Minibinder variants against an Aspergillus CBM-cenC domain-containing protein

The site on this Aspergillus CBM-cenC domain-containing protein posed a mixed chemical problem. Its loops and strands presented charged groups, many serine and threonine hydroxyls and only a little hydrophobic surface, so a binder had to compete with water for mostly polar partners.

Target sequence: MSTSGCNILSNPSFETGSLSPWFTTASDVARVTTATPAYTGTYSLDLTTAIDNSPNSFSQTLSNLNRSTTYDFSMQVKPSVSGAEFCHIAAYLGLNTTSDSIATADLEPSDQWTAVTGLFTASRSADVLTISAACTSPDNSYTWQVYFDEIVVQRSGCSD

Starting binder, 84 residues: NNNAGESPEERAERKQERDDRMEVQQEFFAYLLEIYEGAVAKDQALGTKTSPASQAKRKANVAELADILSQVKQAMKEIAAENN

Predicted complex (target, then binder):
């Protein structure tokens, strides 16, 4: 449940205990969890990466965007502490990874949360925010967990 | 030139907002359709060559995607009807 008046996302910290209204296009790749201490509150999102280093993702439809207006994006990310060499994290508008990224980071597994931030200018009053992760491992036969919390999209200059 | 409490500019903005939402749903449908067609092709190619549990999982995935496509189609129909 969001506590920010500026944040346009629903369920941005996963404190409802469920994934809705976030969704995935691959089965059984995301869940709300207590498996790791959350950045805030009780829950975080657990995204399971694909074997072979390809990305999995989760998304939320954005409405209420002001056209031609700049929005700040941020999230807290924690790749699991075991196995992977690094994870490529991306946020973008749309459902295809060929779109320009709002934010990217290459993160090593860690027991600490890392902020990943970016900006976008809305070209439409509705869009889809997609967040993805792909992790590199030596033999490409494992899945990894990447945790997310406190996802924010807000107009630049908005303050709470 | 006020009519029914909505200016021409306000009406144009509402129409643009609906068109934006429709465009997003159309993009979503096209993306999911590609995934759905791939899932169907995979299920056909593997057929009964894999375990019954694997077969059931593939068929459940195909059914889930078909259901999501139907929901997106319904959302587009509802957006189109908002003019009235």
């Amino acid at each position: 449940m969001s506590t920010s008046g500026c944040n346009i996302l629903s369920n941005p910290s996963f404190e409802t205990g469920s994934l809705s209204p976030w969704f995935t296009t691959a089965s059984d790749v995301a869940r709300v969890t207590t498996a790791t201490p959350a950045y805030t509150g009780t829950y975080s999102l657990d995204l399971t990466t694909a074997i072979d280093n390809s990305p999995n993702s989760f998304s939320q439809t954005l409405s209420n965007l002001n056209r031609s207006t700049t929005y700040d994006f941020s999230m807290q990310v924690k790749p699991s502490v075991s196995g992977a060499e690094f994870c490529h994290i991306a946020a973008y508008l749309g459902l295809n990874t060929t779109s320009d990224s709002i934010a990217t980071a290459d993160l090593e597994p860690s027991d600490q949360w890392t902020a990943v931030t970016g900006l976008f200018t809305a070209s439409r009053s509705a869009d889809v925010l997609t967040i993805s992760a792909a992790c590199t491992s030596p033999d490409n036969s494992y899945t990894w967990q990447v945790y997310f919390d406190e996802i924010v999209v807000q107009r630049s200059g908005c303050s709470d | 030139n006020n009519n029914a409490g909505e200016s021409p500019e306000e009406r144009a903005e509402r129409k643009q907002e609906r068109d934006d939402r429709m465009e997003v749903q159309q993009e979503f449908f096209a993306y999911l359709l590609e995934i759905y067609e791939g899932a169907v092709a995979k299920d056909q190619a593997l057929g009964t060559k894999t375990s019954p549990a694997s077969q059931a999982k593939r068929k459940a995935n195909v059914a889930e995607l078909a259901d999501i496509l139907s929901q997106v189609k319904q959302a587009m129909k509802e957006i189109a009807a908002e003019n009235n």

All structures and binding outcomes described here were computed, not measured.

On helix 1 of the starting binder, Gln16, Asp20, Glu23 and Glu27 faced a patch formed by target Arg67, Arg124 and Ser125. Binder Val24 rested on target Ala126 and Asp127, while binder Phe28, Tyr31 and Leu32 covered target Phe23, Thr25 and Leu95. From helix 2, binder Asn61 hydrogen-bonded to target Ser27. Each mutant was made from, and compared with, the best design so far, called the reference.

1. D20S was flagged as probably far looser than the reference in the prediction. Binder Asp20 had formed a salt bridge with target Arg67, lain against Arg124 and Ser125, and hydrogen-bonded to the backbone and side chain of Ser125. With serine, the binder could not be placed reliably. The shorter, neutral side chain presumably could not sustain that network.

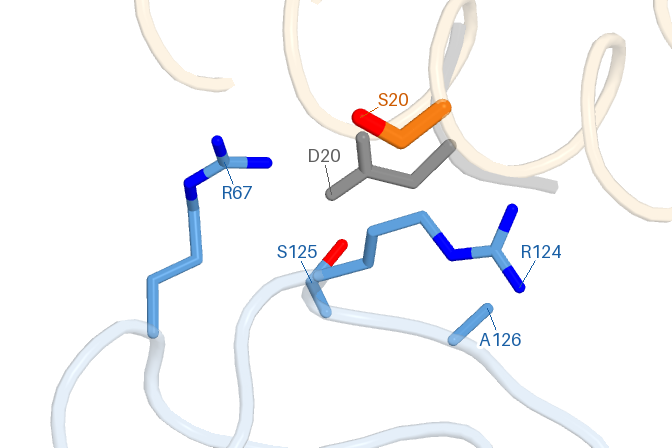
D20S overlaid on the reference pose, with the old side chain gray, the new one orange, and target Arg67, Arg124, Ser125 and Ala126 blue. Here and below, any dashes link polar atoms that lie close in one sampled model; the discussion ignores those that don't recur across predictions.

2. D20Y with E64K gave what was predicted to be a far poorer binder. The pair replaced the binder's networked Asp20 and its Glu64, which only grazed target Ser27, and no dependable bound arrangement emerged. Loss of the carboxylate at position 20 would fit the serine result, but the effects of these swaps were not separated.

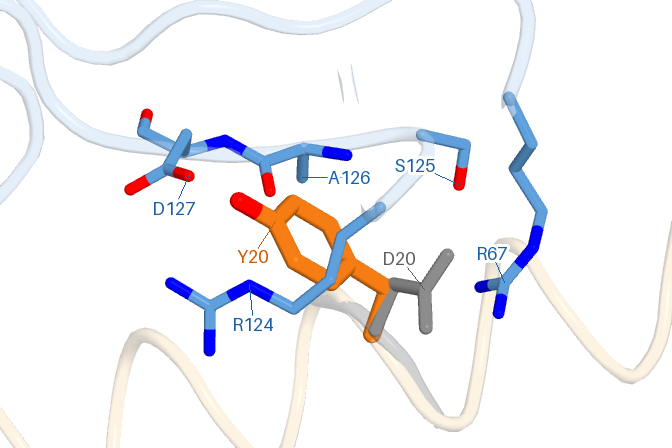
D20Y overlaid on the reference pose, beside target Arg67 and Arg124 through Asp127.

3. For this binder, V24K was predicted to hinder binding severely. Binder Val24 had sat against target Ala126 and Asp127, whereas the lysine mutant's placement was too uncertain to assign contacts. Despite the nearby aspartate, a long, charged side chain may have been hard to accommodate where compact valine fitted.

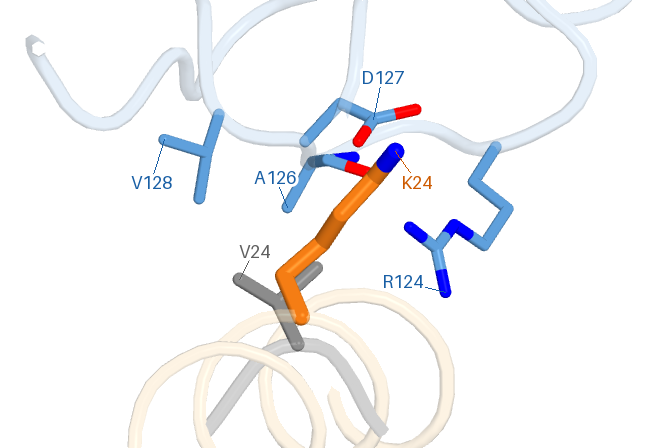
V24K overlaid on the reference pose, beside target Arg124, Ala126, Asp127 and Val128.

4. The computed outcome of E64Y was a large gain in binding. Where binder Glu64 had only brushed target Ser27, tyrosine hydrogen-bonded to the backbone and side chain of target Thr24 and lay across Thr24, Ala26 and Ser27. Binder Asn61 added a bond to the target's Ser27 backbone, although binder Tyr31 lost contact with target Thr25. A ring tipped with a hydroxyl probably suited this loop by covering it while satisfying its polar groups. This mutant became the reference.

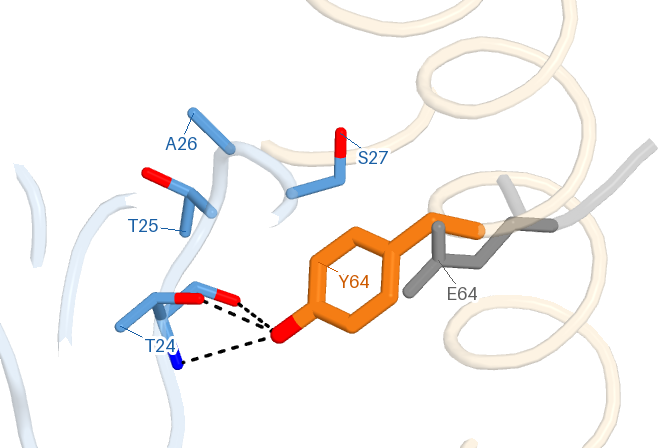
E64Y beside target Thr24, Thr25, Ala26 and Ser27.

5. Q16L was flagged as probably indistinguishable from the reference in modelled binding. Glutamine and leucine at binder position 16 both leaned on target Arg67, suggesting that this contact did not need the amide. Gln16 was retained.

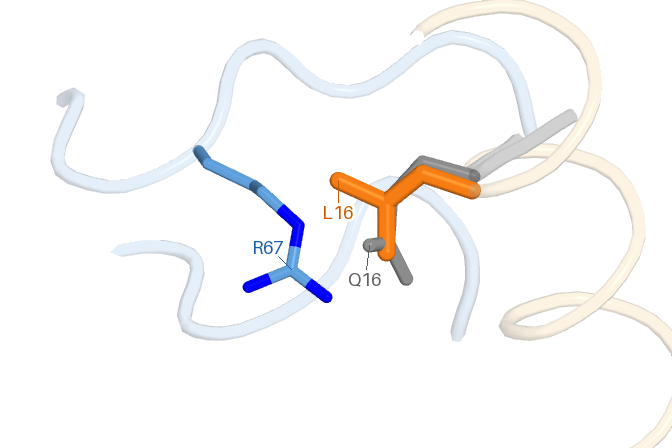
Q16L beside target Arg67.

6. L65F made what was expected to be a much poorer binder. Binder Leu65 had scarcely reached target Thr25, whereas phenylalanine pressed against Thr25 and Ala26, and binder Tyr31 regained target Thr25. However, binder Asn61 lost its bond to the target's Ser27 backbone, and binder Tyr64 lost target Ala26. The added ring may have crowded its neighbours out of more useful contacts.

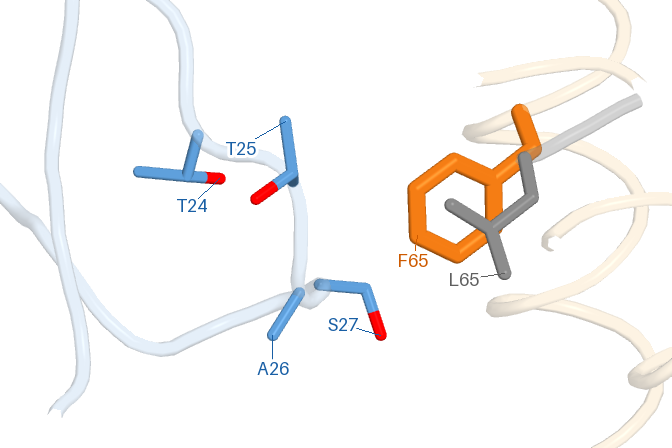
L65F beside the target loop from Thr24 to Ser27.

7. For this binder, I35Y was computed to hinder binding greatly. Both side chains at binder position 35 merely skimmed target Thr25, and binder Tyr31 regained its contact with that threonine. These contacts did not explain the loss.

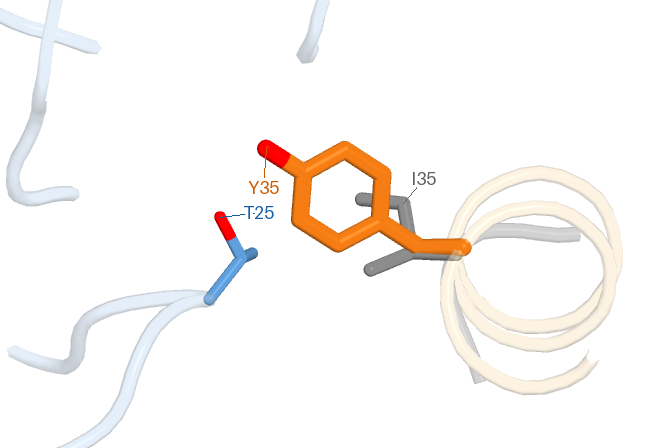
I35Y beside target Thr25.

8. The predicted outcome of I35M was no real change in binding. Methionine gave up isoleucine's marginal touch on target Thr25 and found no lasting partner, while binder Tyr31 again met that threonine. The marginal contact therefore seemed dispensable, but Ile35 stayed in the binder.

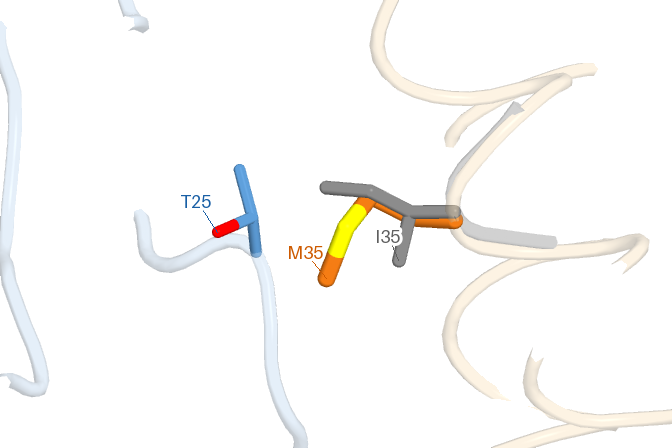
I35M beside target Thr25.

9. Y64T was flagged by the prediction as probably much looser than the reference. Threonine only grazed target Thr24 and Ser27, losing the hydrogen bonds and packing of binder Tyr64. A hydroxyl was apparently insufficient without the ring's reach and surface.

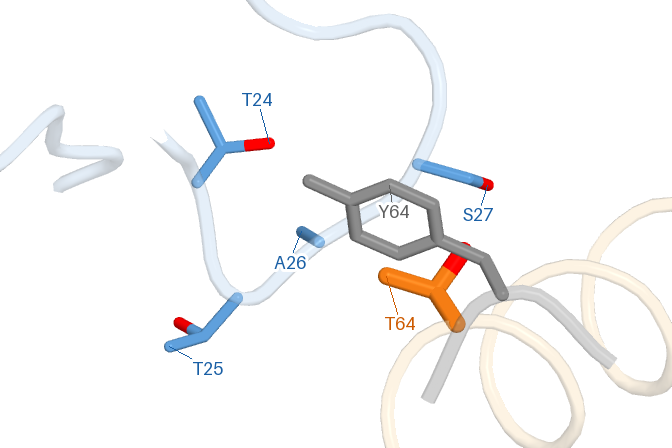
Y64T beside target Thr24, Thr25, Ala26 and Ser27.

10. Y64R gave a likely poorer binder, as modelled. Arginine hydrogen-bonded to the backbones of target Thr24 and Thr25 and lay against Ser27, but lacked tyrosine's bond to the Thr24 side chain and its packing on Thr24 and Ala26. Binder Asn61 also lost its bonds to target Ser27, while binder Tyr31 regained target Thr25. A long hydrogen-bond donor seemed only a partial substitute, and binder Tyr64 remained.

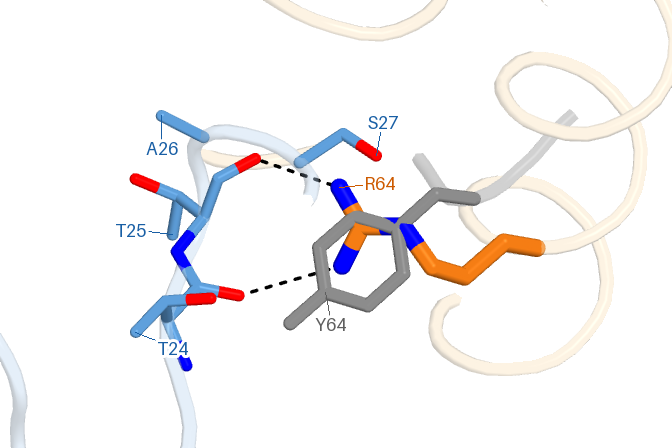
Y64R beside the target loop from Thr24 to Ser27.

11. For this binder, E17T with N61Y was expected to hinder binding strongly. Binder Glu17 had lightly touched target Asn64 and Ser125, and threonine settled against Ser125. Binder Tyr61 traded asparagine's bonds to target Ser27 for a bond to the Thr25 backbone and packing along Thr25, Ala26 and Ser27. Meanwhile, binder Tyr64 lost target Ala26 and Ser27. The tyrosines may have competed for the loop, although neither swap was tested alone.

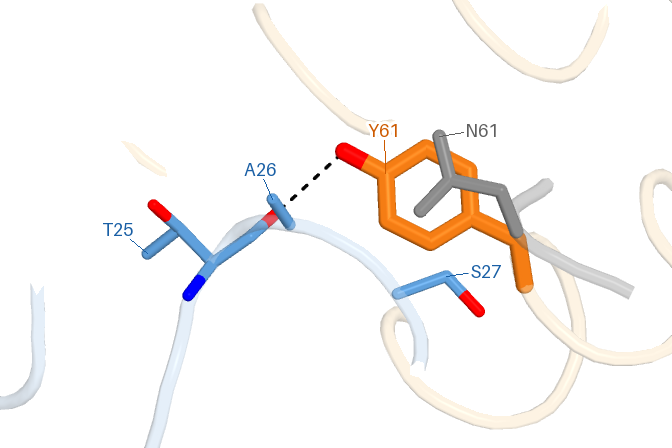
N61Y beside target Thr25, Ala26 and Ser27.

12. The modelled outcome of E17D with I68L was a gain in binding. Unlike the loosely engaged glutamate, binder Asp17 formed a salt bridge with target Arg67 and both hydrogen-bonded to and packed against target Ser125. Binder Ile68 had grazed target Thr24; leucine grazed Thr24 and Thr25. Binder Tyr64 also picked up target Thr25. The shorter acid may have positioned its charge better, but the gain belonged to the pair, and both swaps entered the reference.

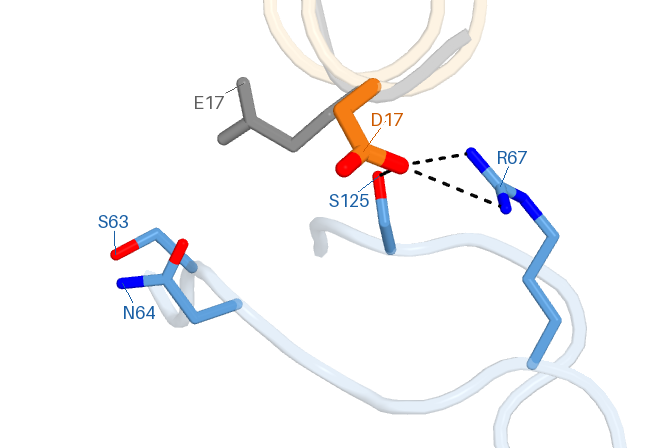
E17D beside target Ser63, Asn64, Arg67 and Ser125.

13. D20E with N83D was flagged as probably indistinguishable from the reference in computed binding. Binder Glu20 preserved aspartate's salt bridge with target Arg67, contact with Arg124 and hydrogen bonds to Ser125. Binder position 83, in a loop, had no persistent target partner either way, and binder Leu65 gained packing on target Thr25. Either acid appeared to serve at position 20, and neither swap was kept.

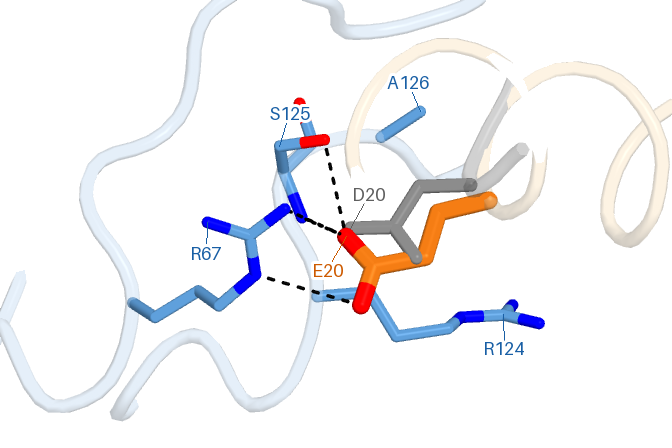
D20E beside target Arg67, Arg124, Ser125 and Ala126.

14. F28V produced what was predicted to be a better binder. Binder Phe28 had contacted target Phe23 and Leu95, and valine kept only Leu95. Binder Leu68 now reached target Phe23 and binder Leu65 met target Thr25, a contact that binder Tyr64 lost. Removing bulk from helix 1 may have let helix 2 seat more favorably. The swap was carried into the reference.

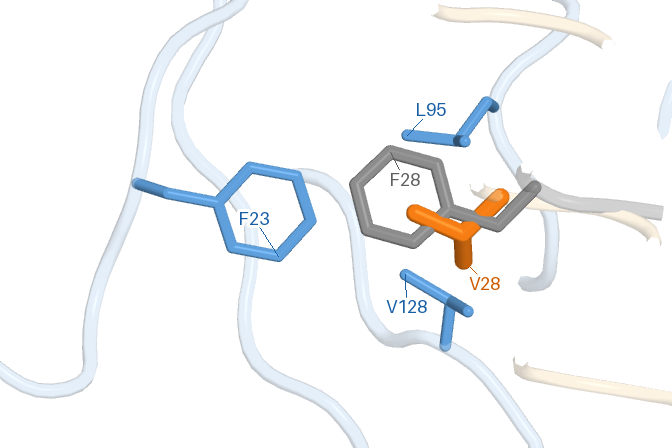
F28V beside target Phe23, Leu95 and Val128.

15. For this binder, Q16L with D20E was computed to be binding-neutral. Binder Leu16 kept glutamine's contact with target Arg67, and binder Glu20 reproduced aspartate's interactions with target Arg67, Arg124 and Ser125. Binder Asp17 lost its packing against target Ser125. The result agreed with the earlier tolerance at both positions, and the reference stood.

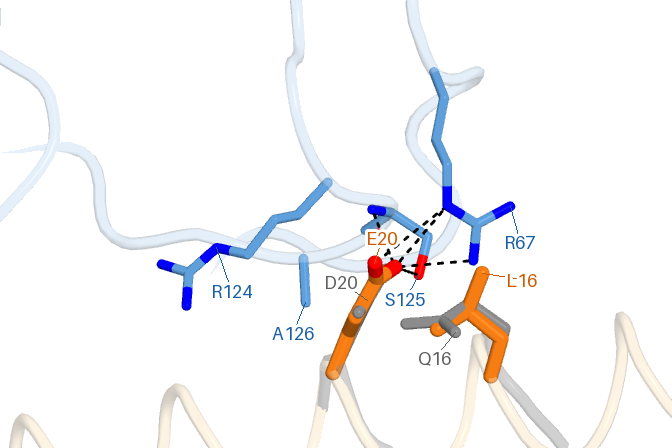
D20E and Q16L beside target Arg67, Arg124, Ser125 and Ala126.

16. The expected outcome of A60K was no appreciable change in binding. Binder Ala60 had hardly touched target Ser27, whereas lysine lay against target Asp28 and formed a salt bridge with it. The cost of desolvating and ordering a flexible lysine may have offset the attraction. The swap was not adopted.

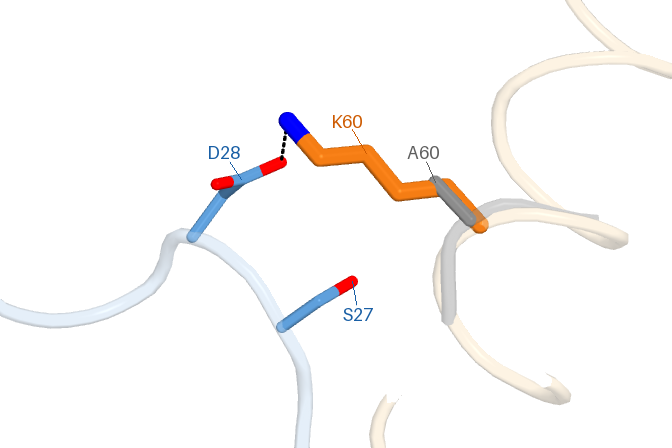
A60K beside target Ser27 and Asp28.

The best design overall was mutant 14, carrying E17D, F28V, E64Y and I68L. It was predicted to bind far better than the start, and its interface was modelled with confidence.

Final binder: NNNAGESPEERAERKQDRDDRMEVQQEVFAYLLEIYEGAVAKDQALGTKTSPASQAKRKANVAYLADLLSQVKQAMKEIAAENN

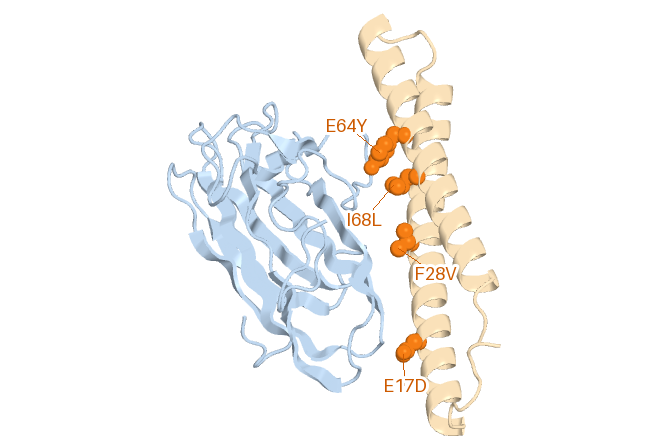
The final complex, with the target pale blue, the binder pale orange, and the E17D, F28V, E64Y and I68L side chains as orange spheres.

On helix 1, the predictions favored acids facing target Arg67, Arg124 and Ser125. Binder position 20 accepted aspartate or glutamate, and Asp17 was favored in combination with Leu68 on helix 2. Binder Glu23 and Glu27 formed salt bridges with target Arg124 but were never varied. Compact valines suited binder position 24, against target Ala126 and Asp127, and position 28, against target Leu95. Binder Tyr31 and Leu32, also unvaried, covered target Thr25.

On helix 2, the predictions favored binder Tyr64 spanning the target loop from Thr24 to Ser27, supported by hydrogen bonds from binder Asn61 and by leucines at 65 and 68. They argued against losing the acid at binder position 20, placing lysine at 24, replacing Tyr64, or adding aromatic bulk at 35, 65 and, less certainly, 61. New contacts alone did not ensure a predicted gain, particularly when they came at the expense of those made by binder Asn61 and Tyr64.